User: The target is the ribonuclease P protein component: MLPRGNRLTSKRDFERVKQKGTLFNKGSIGLSVYNRGDQKPTRVGIIVSLKVSKKAVDRNKIKRMIRESIRRKLDSFKKGYDIVFLTKTSIIDKDSKSVDGNIANLLERGGLVEK

The starting antibody Fv, with heavy (HC) and light (LC) chains each numbered sequentially, is: VH: EVQLQESGPSLVKPSQTLSLTCSVTGDSITIFKWSWIRKFPGNKLEYMGYIKRGDKKDYHPSLKSRISITRDTSKNQYYLQLNSVTTEDTATYYCASLMRGVWGAGTTVTVSS VL: DIVLTQSPATLSVTPGDSVSLSCRASQSVDDRLHWYQQKSHESPRLLIKYATLRHSGIPSRFSGSGSGTDFTLSINSVETEDFGMYFCQQSNSDLDTFGGGTKLEIK

Predicted structure:
Amino acid sequence: MLPRGNRLTSKRDFERVKQKGTLFNKGSIGLSVYNRGDQKPTRVGIIVSLKVSKKAVDRNKIKRMIRESIRRKLDSFKKGYDIVFLTKTSIIDKDSKSVDGNIANLLERGGLVEK
Amino acid sequence: EVQLQESGPSLVKPSQTLSLTCSVTGDSITIFKWSWIRKFPGNKLEYMGYIKRGDKKDYHPSLKSRISITRDTSKNQYYLQLNSVTTEDTATYYCASLMRGVWGAGTTVTVSS
Amino acid sequence: DIVLTQSPATLSVTPGDSVSLSCRASQSVDDRLHWYQQKSHESPRLLIKYATLRHSGIPSRFSGSGSGTDFTLSINSVETEDFGMYFCQQSNSDLDTFGGGTKLEIK
Repeated sequence: MLPRGNRLTSKRDFERVKQKGTLFNKGSIGLSVYNRGDQKPTRVGIIVSLKVSKKAVDRNKIKRMIRESIRRKLDSFKKGYDIVFLTKTSIIDKDSKSVDGNIANLLERGGLVEK
Repeated sequence: EVQLQESGPSLVKPSQTLSLTCSVTGDSITIFKWSWIRKFPGNKLEYMGYIKRGDKKDYHPSLKSRISITRDTSKNQYYLQLNSVTTEDTATYYCASLMRGVWGAGTTVTVSS
Repeated sequence: DIVLTQSPATLSVTPGDSVSLSCRASQSVDDRLHWYQQKSHESPRLLIKYATLRHSGIPSRFSGSGSGTDFTLSINSVETEDFGMYFCQQSNSDLDTFGGGTKLEIK
């Protein structure tokens, strides 16, 4: 699990990021980035839709892969953002190395980390 | 806003060590990646190397035996040393934070007797 | 070591022309290809990052395209202040590399 201060939790905040954020895509993953304009910790949400798999086991496995990649990079995040990772149906066939590489790319392009 | 400024000698004799300083304001050099780049006569750019978070560093293979990049976090400065210079090291030297697109003004160093 | 080959070496145009500058990588750099402009006696200016993302303050007449090994910088309706050197730079490997440059000059 991500630290509590780095979790995006409310439905309203998820909707704000999805509606007002800037969207970046790489492979089977999208990232929507919303600048809150403050200096509080960046919060992260992850959406794995039922279209990816109807099995909760599969969706939870995918969420865990994404969380682990983010957790390893958390110390490098700029503050003041709300971000949401979105998954495409093709992610079901991807391994953790491919997912990690795409997450790194999205965080760089979104302005959240530097290489 | 991040700003970088190079300082050091404009003339260095062959076989001596070229030493340059990059002074950074507006951000801490203890995080991110900080680079040295040089531009030769003829408008060719060469990436010389970097220092980044955790004091990690790497250098262009052709310079590896004679280059050193270091930093002083208390002064928010990072440094270039290039040993055993020749006239082929005559160039304009830049410090830069490439991902932010922020470069110093550059300092021209001539290596000559 | 990733080699970036820019072409043409020199491009002579009249203000108002639209142009394309090419950068080819010796191996894939994914989308980690960036474009710089450098005018005489100035520091390099970041134009495009990650192949297609215009840097803050860069006019919309500049655009980038490509991925993998083949990349293009396009300038739609060149203005007099656009003349100078253009470099591509990759950040896919641990050590960055620059292309040899394209000189954009007035015809």

Model: All structures and binding effects here are computed predictions that only experiments could confirm.

User: LC Arg32 forms a salt bridge with target Glu108. What does LC Arg32→Tyr do?

Model: Computed binding drops sharply, and the mutant cannot be placed reliably on the target. A neutral ring probably cannot replace the charge pairing with this helix glutamate.

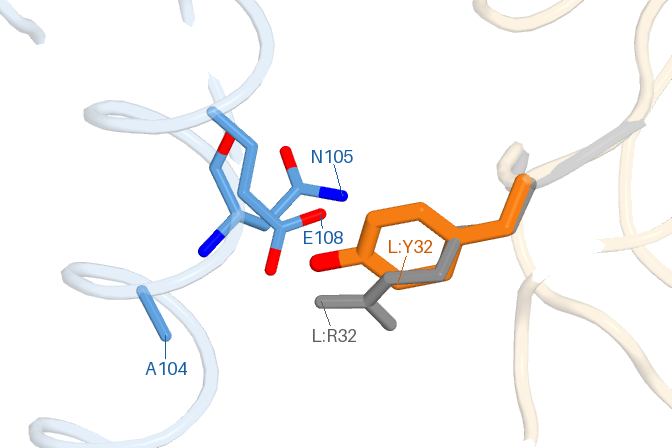
LC Arg32→Tyr is overlaid on the earlier pose by target Ala104, Asn105 and Glu108, with the old side chain gray, the new orange and target residues blue. Dashes in these pictures mark polar contacts in a single prediction; only those that persist from model to model count as bonds in the text.

User: LC Asp31 pairs with target Lys26 and Arg109 and hydrogen-bonds to Asn105. How does LC Asp31→Ser fare?

Model: It is a far poorer predicted binder, with no dependable pose. Serine can hydrogen-bond, but lacks the charge that these basic neighbors seem to favor.

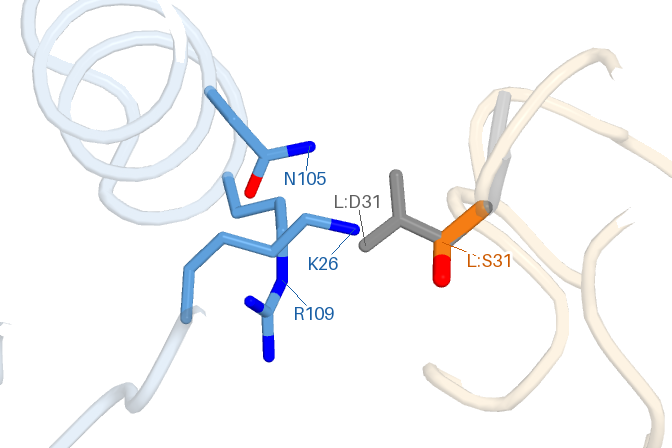
LC Asp31→Ser is overlaid on the earlier pose by target Lys26, Asn105 and Arg109.

User: And LC Asp31→Glu, facing those same partners?

Model: Computed binding again falls steeply, and the docking is uncertain. The charge is preserved, so aspartate's shorter reach probably matters too.

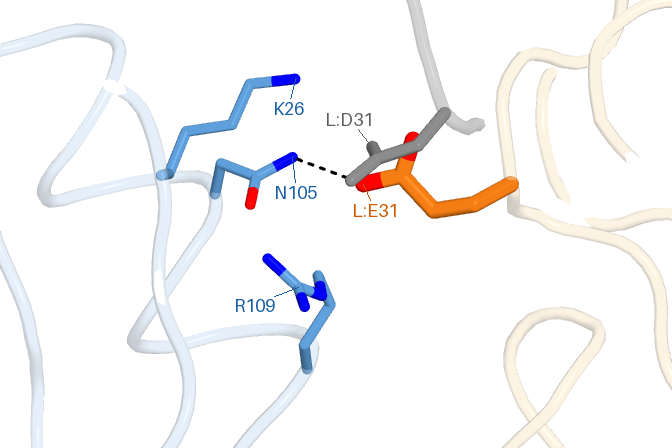
LC Asp31→Glu is shown with target Lys26, Asn105 and Arg109.

User: LC Asp30 also forms a salt bridge with target Lys26. What about LC Asp30→Glu?

Model: This is a much poorer predicted binder than the start, which remains the running best. No trustworthy pose emerges, though the longer acid may fit badly against the target's strand.

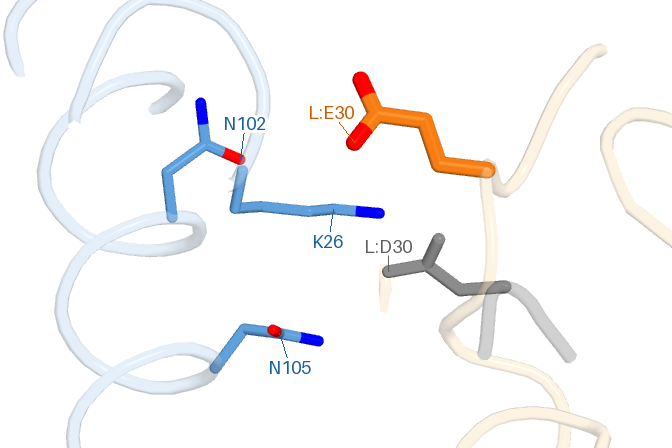
LC Asp30→Glu appears with target Lys26, Asn102 and Asn105.

User: HC Lys33 grazes target Glu114 and Lys115, while LC Leu53 rests against target Arg109. What do HC Lys33→Arg and LC Leu53→Glu do together?

Model: Computed binding goes up, making this the running best. LC Glu53 forms a salt bridge with Arg109, and HC Arg33 lies against Lys115 despite their like charges. Elsewhere, HC Asp27 pairs with target Lys78, and HC Phe32 gains contact with target Leu112 and Val113. Charge pairing and closer packing plausibly help, but neither mutation can be credited alone.

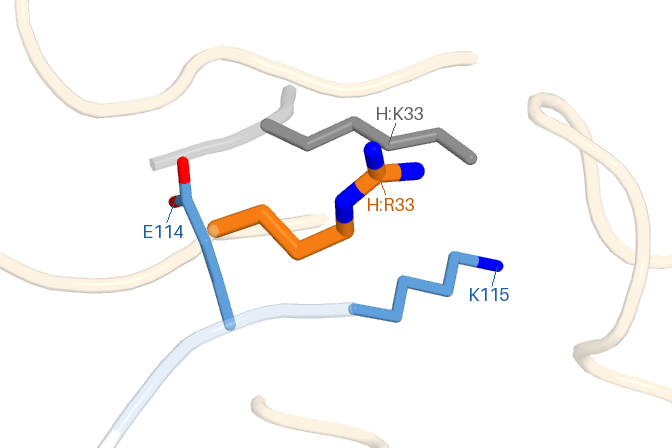
HC Lys33→Arg is shown with target Glu114 and Lys115.

User: HC Phe32 now touches target Lys78, Leu112, Val113 and Glu114, and LC Asp31 engages target Lys26 and Asn105. What follows from HC Phe32→Gly with LC Asp31→Leu?

Model: Computed binding falls far below the running best, with no reliable arrangement of the complex. Losing the aromatic packing, the acid or both could be responsible.

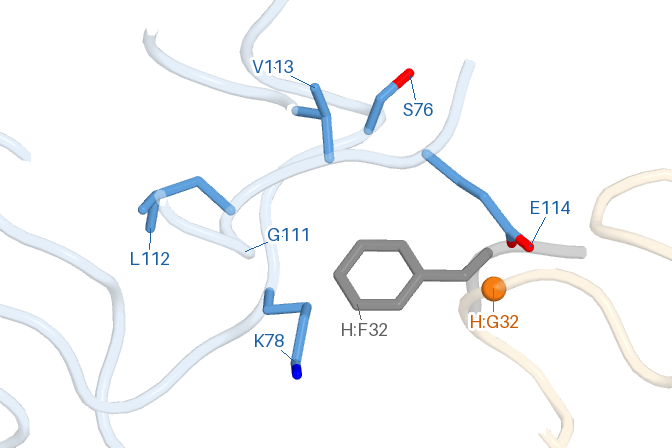
HC Phe32→Gly appears among target Ser76, Lys78 and Gly111 through Glu114.

User: LC Tyr50 hydrogen-bonds to target Glu108 and leans on Arg109. How about LC Tyr50→Glu?

Model: The mutant is a far poorer predicted binder, and its placement is unresolved. Glutamate gives up the ring and may also be repelled by Glu108.

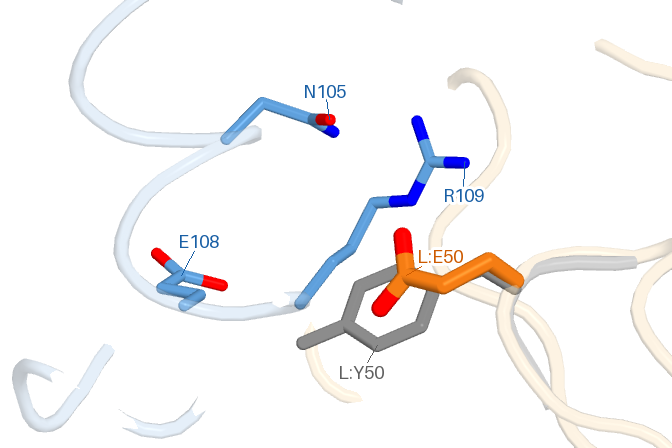
LC Tyr50→Glu is overlaid on the earlier pose by target Asn105, Glu108 and Arg109.

User: HC Ile31 sits against target Lys78, and LC Asp30 pairs with target Lys26. What happens with HC Ile31→Leu plus LC Asp30→Ser?

Model: Computed binding goes down a long way. The leucine finds no lasting contact, and the serine only brushes Lys26. HC Asp27 also loses its bridge to Lys78, and HC Phe32 its contact with target Leu112. Weaker engagement of either lysine could explain the drop.

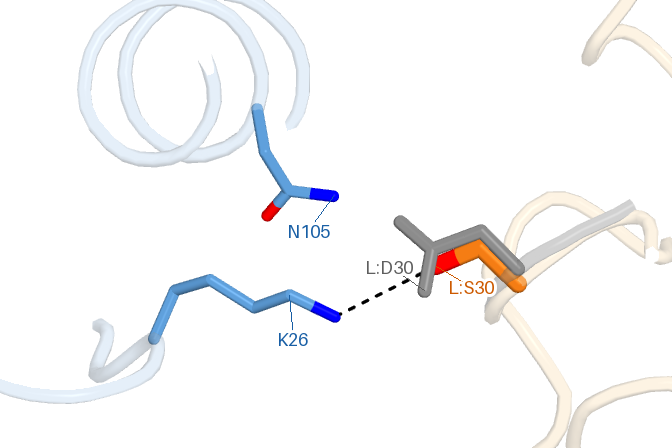
LC Asp30→Ser is shown with target Lys26 and Asn105.

User: What about LC Tyr50→Phe, removing the hydroxyl that bonds to target Glu108?

Model: It is a better predicted binder and becomes the running best. The ring lies against both Glu108 and Arg109 on the target helix. Given the glutamate result, the ring seems to be what counts. Dropping the hydroxyl may let it settle better or cost less to bury.

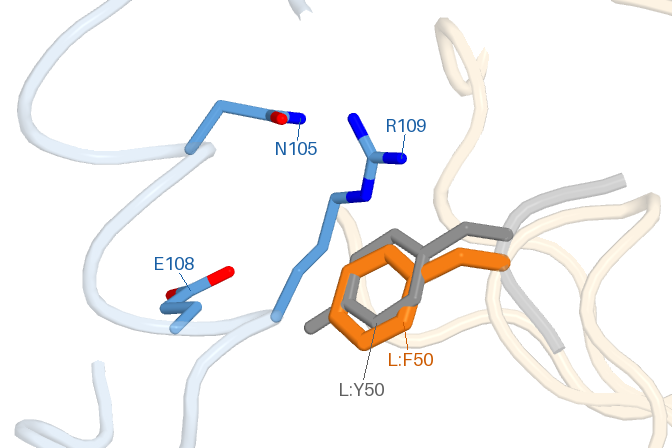
LC Tyr50→Phe appears with target Asn105, Glu108 and Arg109.

User: HC Asp27, in CDR-H1, has a salt bridge to target Lys78. What does HC Asp27→Gln do?

Model: Computed binding goes down. Glutamine makes no persistent contact, and HC Phe32 loses touch with target Leu112. The charge pair may help hold this binder loop in place.

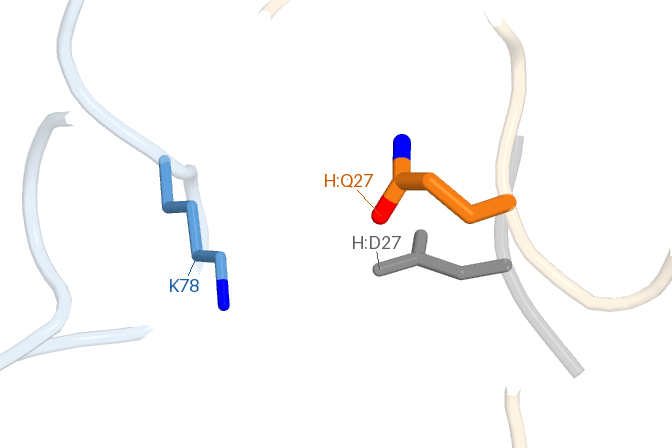
HC Asp27→Gln is shown with target Lys78.

User: Suppose HC Asp27→Leu replaces that same acid, together with LC Asn92→Met, where asparagine just skims target Lys115?

Model: That gives a much poorer predicted binder. Leucine does not engage the target, and methionine still only skims Lys115. HC Arg100 gains a salt bridge with target Glu114, while HC Met99 loses contact with target Val113. The missing acid probably contributes, though the two mutations' effects cannot be separated.

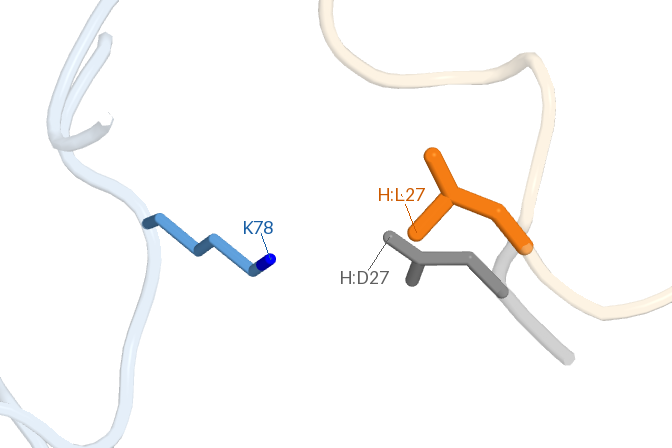
HC Asp27→Leu is shown with target Lys78.

User: HC Arg53 rests on target Asp75 and hydrogen-bonds to its backbone, and the backbone of LC Ser91 bonds to target Lys115. How do HC Arg53→Gly and LC Ser91→Ala fare?

Model: Computed binding declines. Alanine keeps the backbone bond, whereas glycine has no stable contact. That points toward the HC mutation, without isolating it.

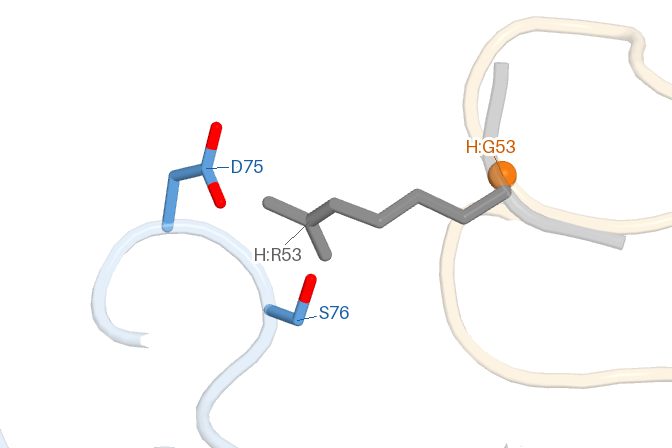
HC Arg53→Gly appears with target Asp75 and Ser76.

User: LC Asp30 still pairs with target Lys26. What does LC Asp30→Glu do on the current running best?

Model: It makes a poorer predicted binder here too. Glutamate fails to keep the salt bridge, suggesting that the pairing depends on length as well as charge.

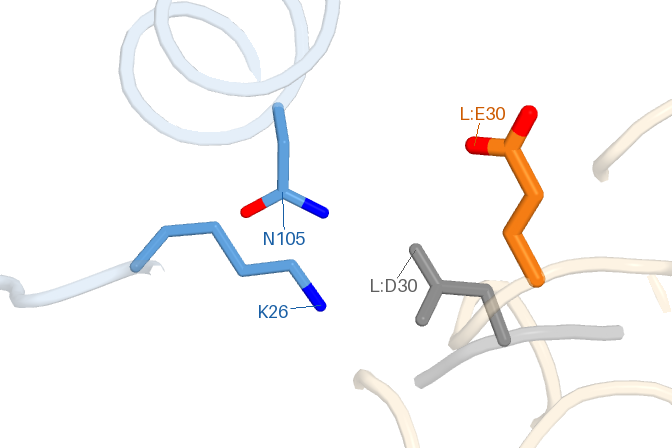
LC Asp30→Glu is shown with target Lys26 and Asn105.

User: And HC Arg53→Glu, reversing the charge that touches target Asp75?

Model: Computed binding rises, and this mutant becomes the running best. HC Glu53 hydrogen-bonds to target Ser76, and HC Lys52 to the backbone of target Glu114. Around target Lys115, the backbone bond passes from LC Ser91 to LC Asn92, HC Arg33 stops pressing against the lysine, and LC Arg32 becomes the nearby like charge instead. The benefit may come from the Ser76 bond, this wider rearrangement or both.

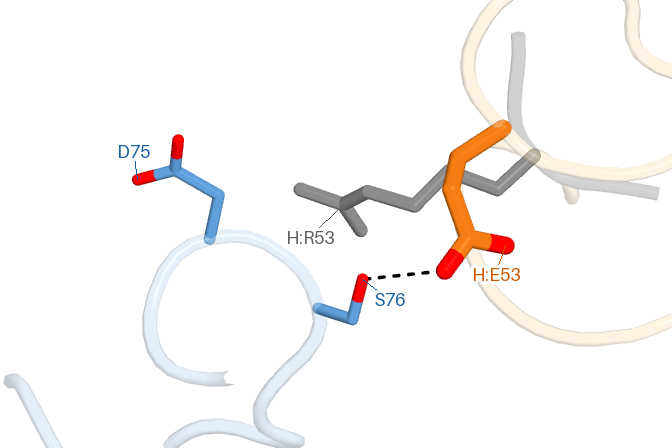
HC Arg53→Glu appears with target Asp75 and Ser76.

User: With that glutamate bonded to target Ser76, what does HC Glu53→Ser do?

Model: Computed binding goes down sharply. Serine holds no steady contact, the HC Lys52 bond to target Glu114 disappears, HC Met99 leaves target Glu108, and the contacts around target Lys115 largely revert. Serine is probably too short to reach across.

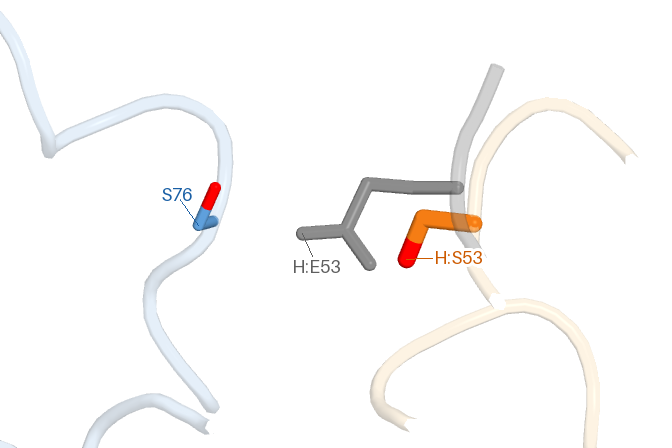
HC Glu53→Ser is shown with target Ser76.

User: HC Ile31 touches target Lys78, and LC Phe50 lies against target Glu108 and Arg109. What about HC Ile31→Thr with LC Phe50→Tyr?

Model: The result is a far poorer predicted binder. Threonine loses Lys78, while tyrosine trades packing against Glu108 for a hydrogen bond. The bonds from HC Lys52 to target Glu114 and HC Glu53 to target Ser76 also vanish. The earlier comparison suggests tyrosine carries part of the cost, and threonine may add to it.

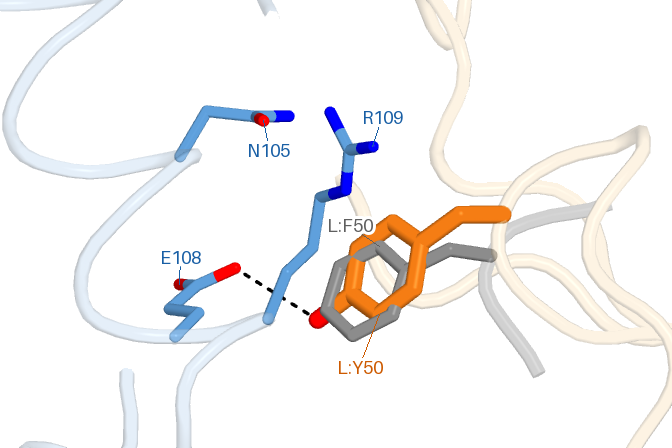
LC Phe50→Tyr appears with target Asn105, Glu108 and Arg109.

User: Which design is best overall?

Model: The one carrying HC Lys33→Arg, HC Arg53→Glu, LC Tyr50→Phe and LC Leu53→Glu. It is a far better predicted binder than the start, with a confidently modelled interface: VH: EVQLQESGPSLVKPSQTLSLTCSVTGDSITIFRWSWIRKFPGNKLEYMGYIKEGDKKDYHPSLKSRISITRDTSKNQYYLQLNSVTTEDTATYYCASLMRGVWGAGTTVTVSS VL: DIVLTQSPATLSVTPGDSVSLSCRASQSVDDRLHWYQQKSHESPRLLIKFATERHSGIPSRFSGSGSGTDFTLSINSVETEDFGMYFCQQSNSDLDTFGGGTKLEIK

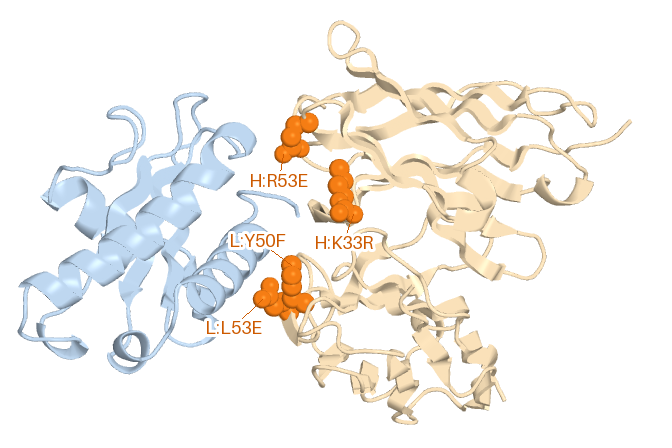
The whole final complex has the target in pale blue, the binder in pale orange and the side chains that differ from the start as orange spheres.

User: What does this target want from a binder?

Model: The predictions favor acids facing the target's basic residues: LC Asp30 and Asp31 at Lys26, HC Asp27 at Lys78, and LC Glu53 at Arg109, although that last acid arrives only in a double mutant. They also favor a positive LC Arg32 opposite target Glu108, and HC Glu53 reaching target Ser76.

For packing, they prefer a plain aromatic ring, LC Phe50, against the target helix. HC Ile31 contacts target Lys78, while HC Phe32 and Met99 cover the loop around target Val113 and Glu114, though none of these three is mutated alone.

The changes to avoid for computed binding are lengthening the LC aspartates, neutralizing salt-bridge partners, shrinking HC position 53, and placing a hydroxyl or an acid at LC position 50. Even a conservative swap can be costly when a side chain's reach appears to matter alongside its charge.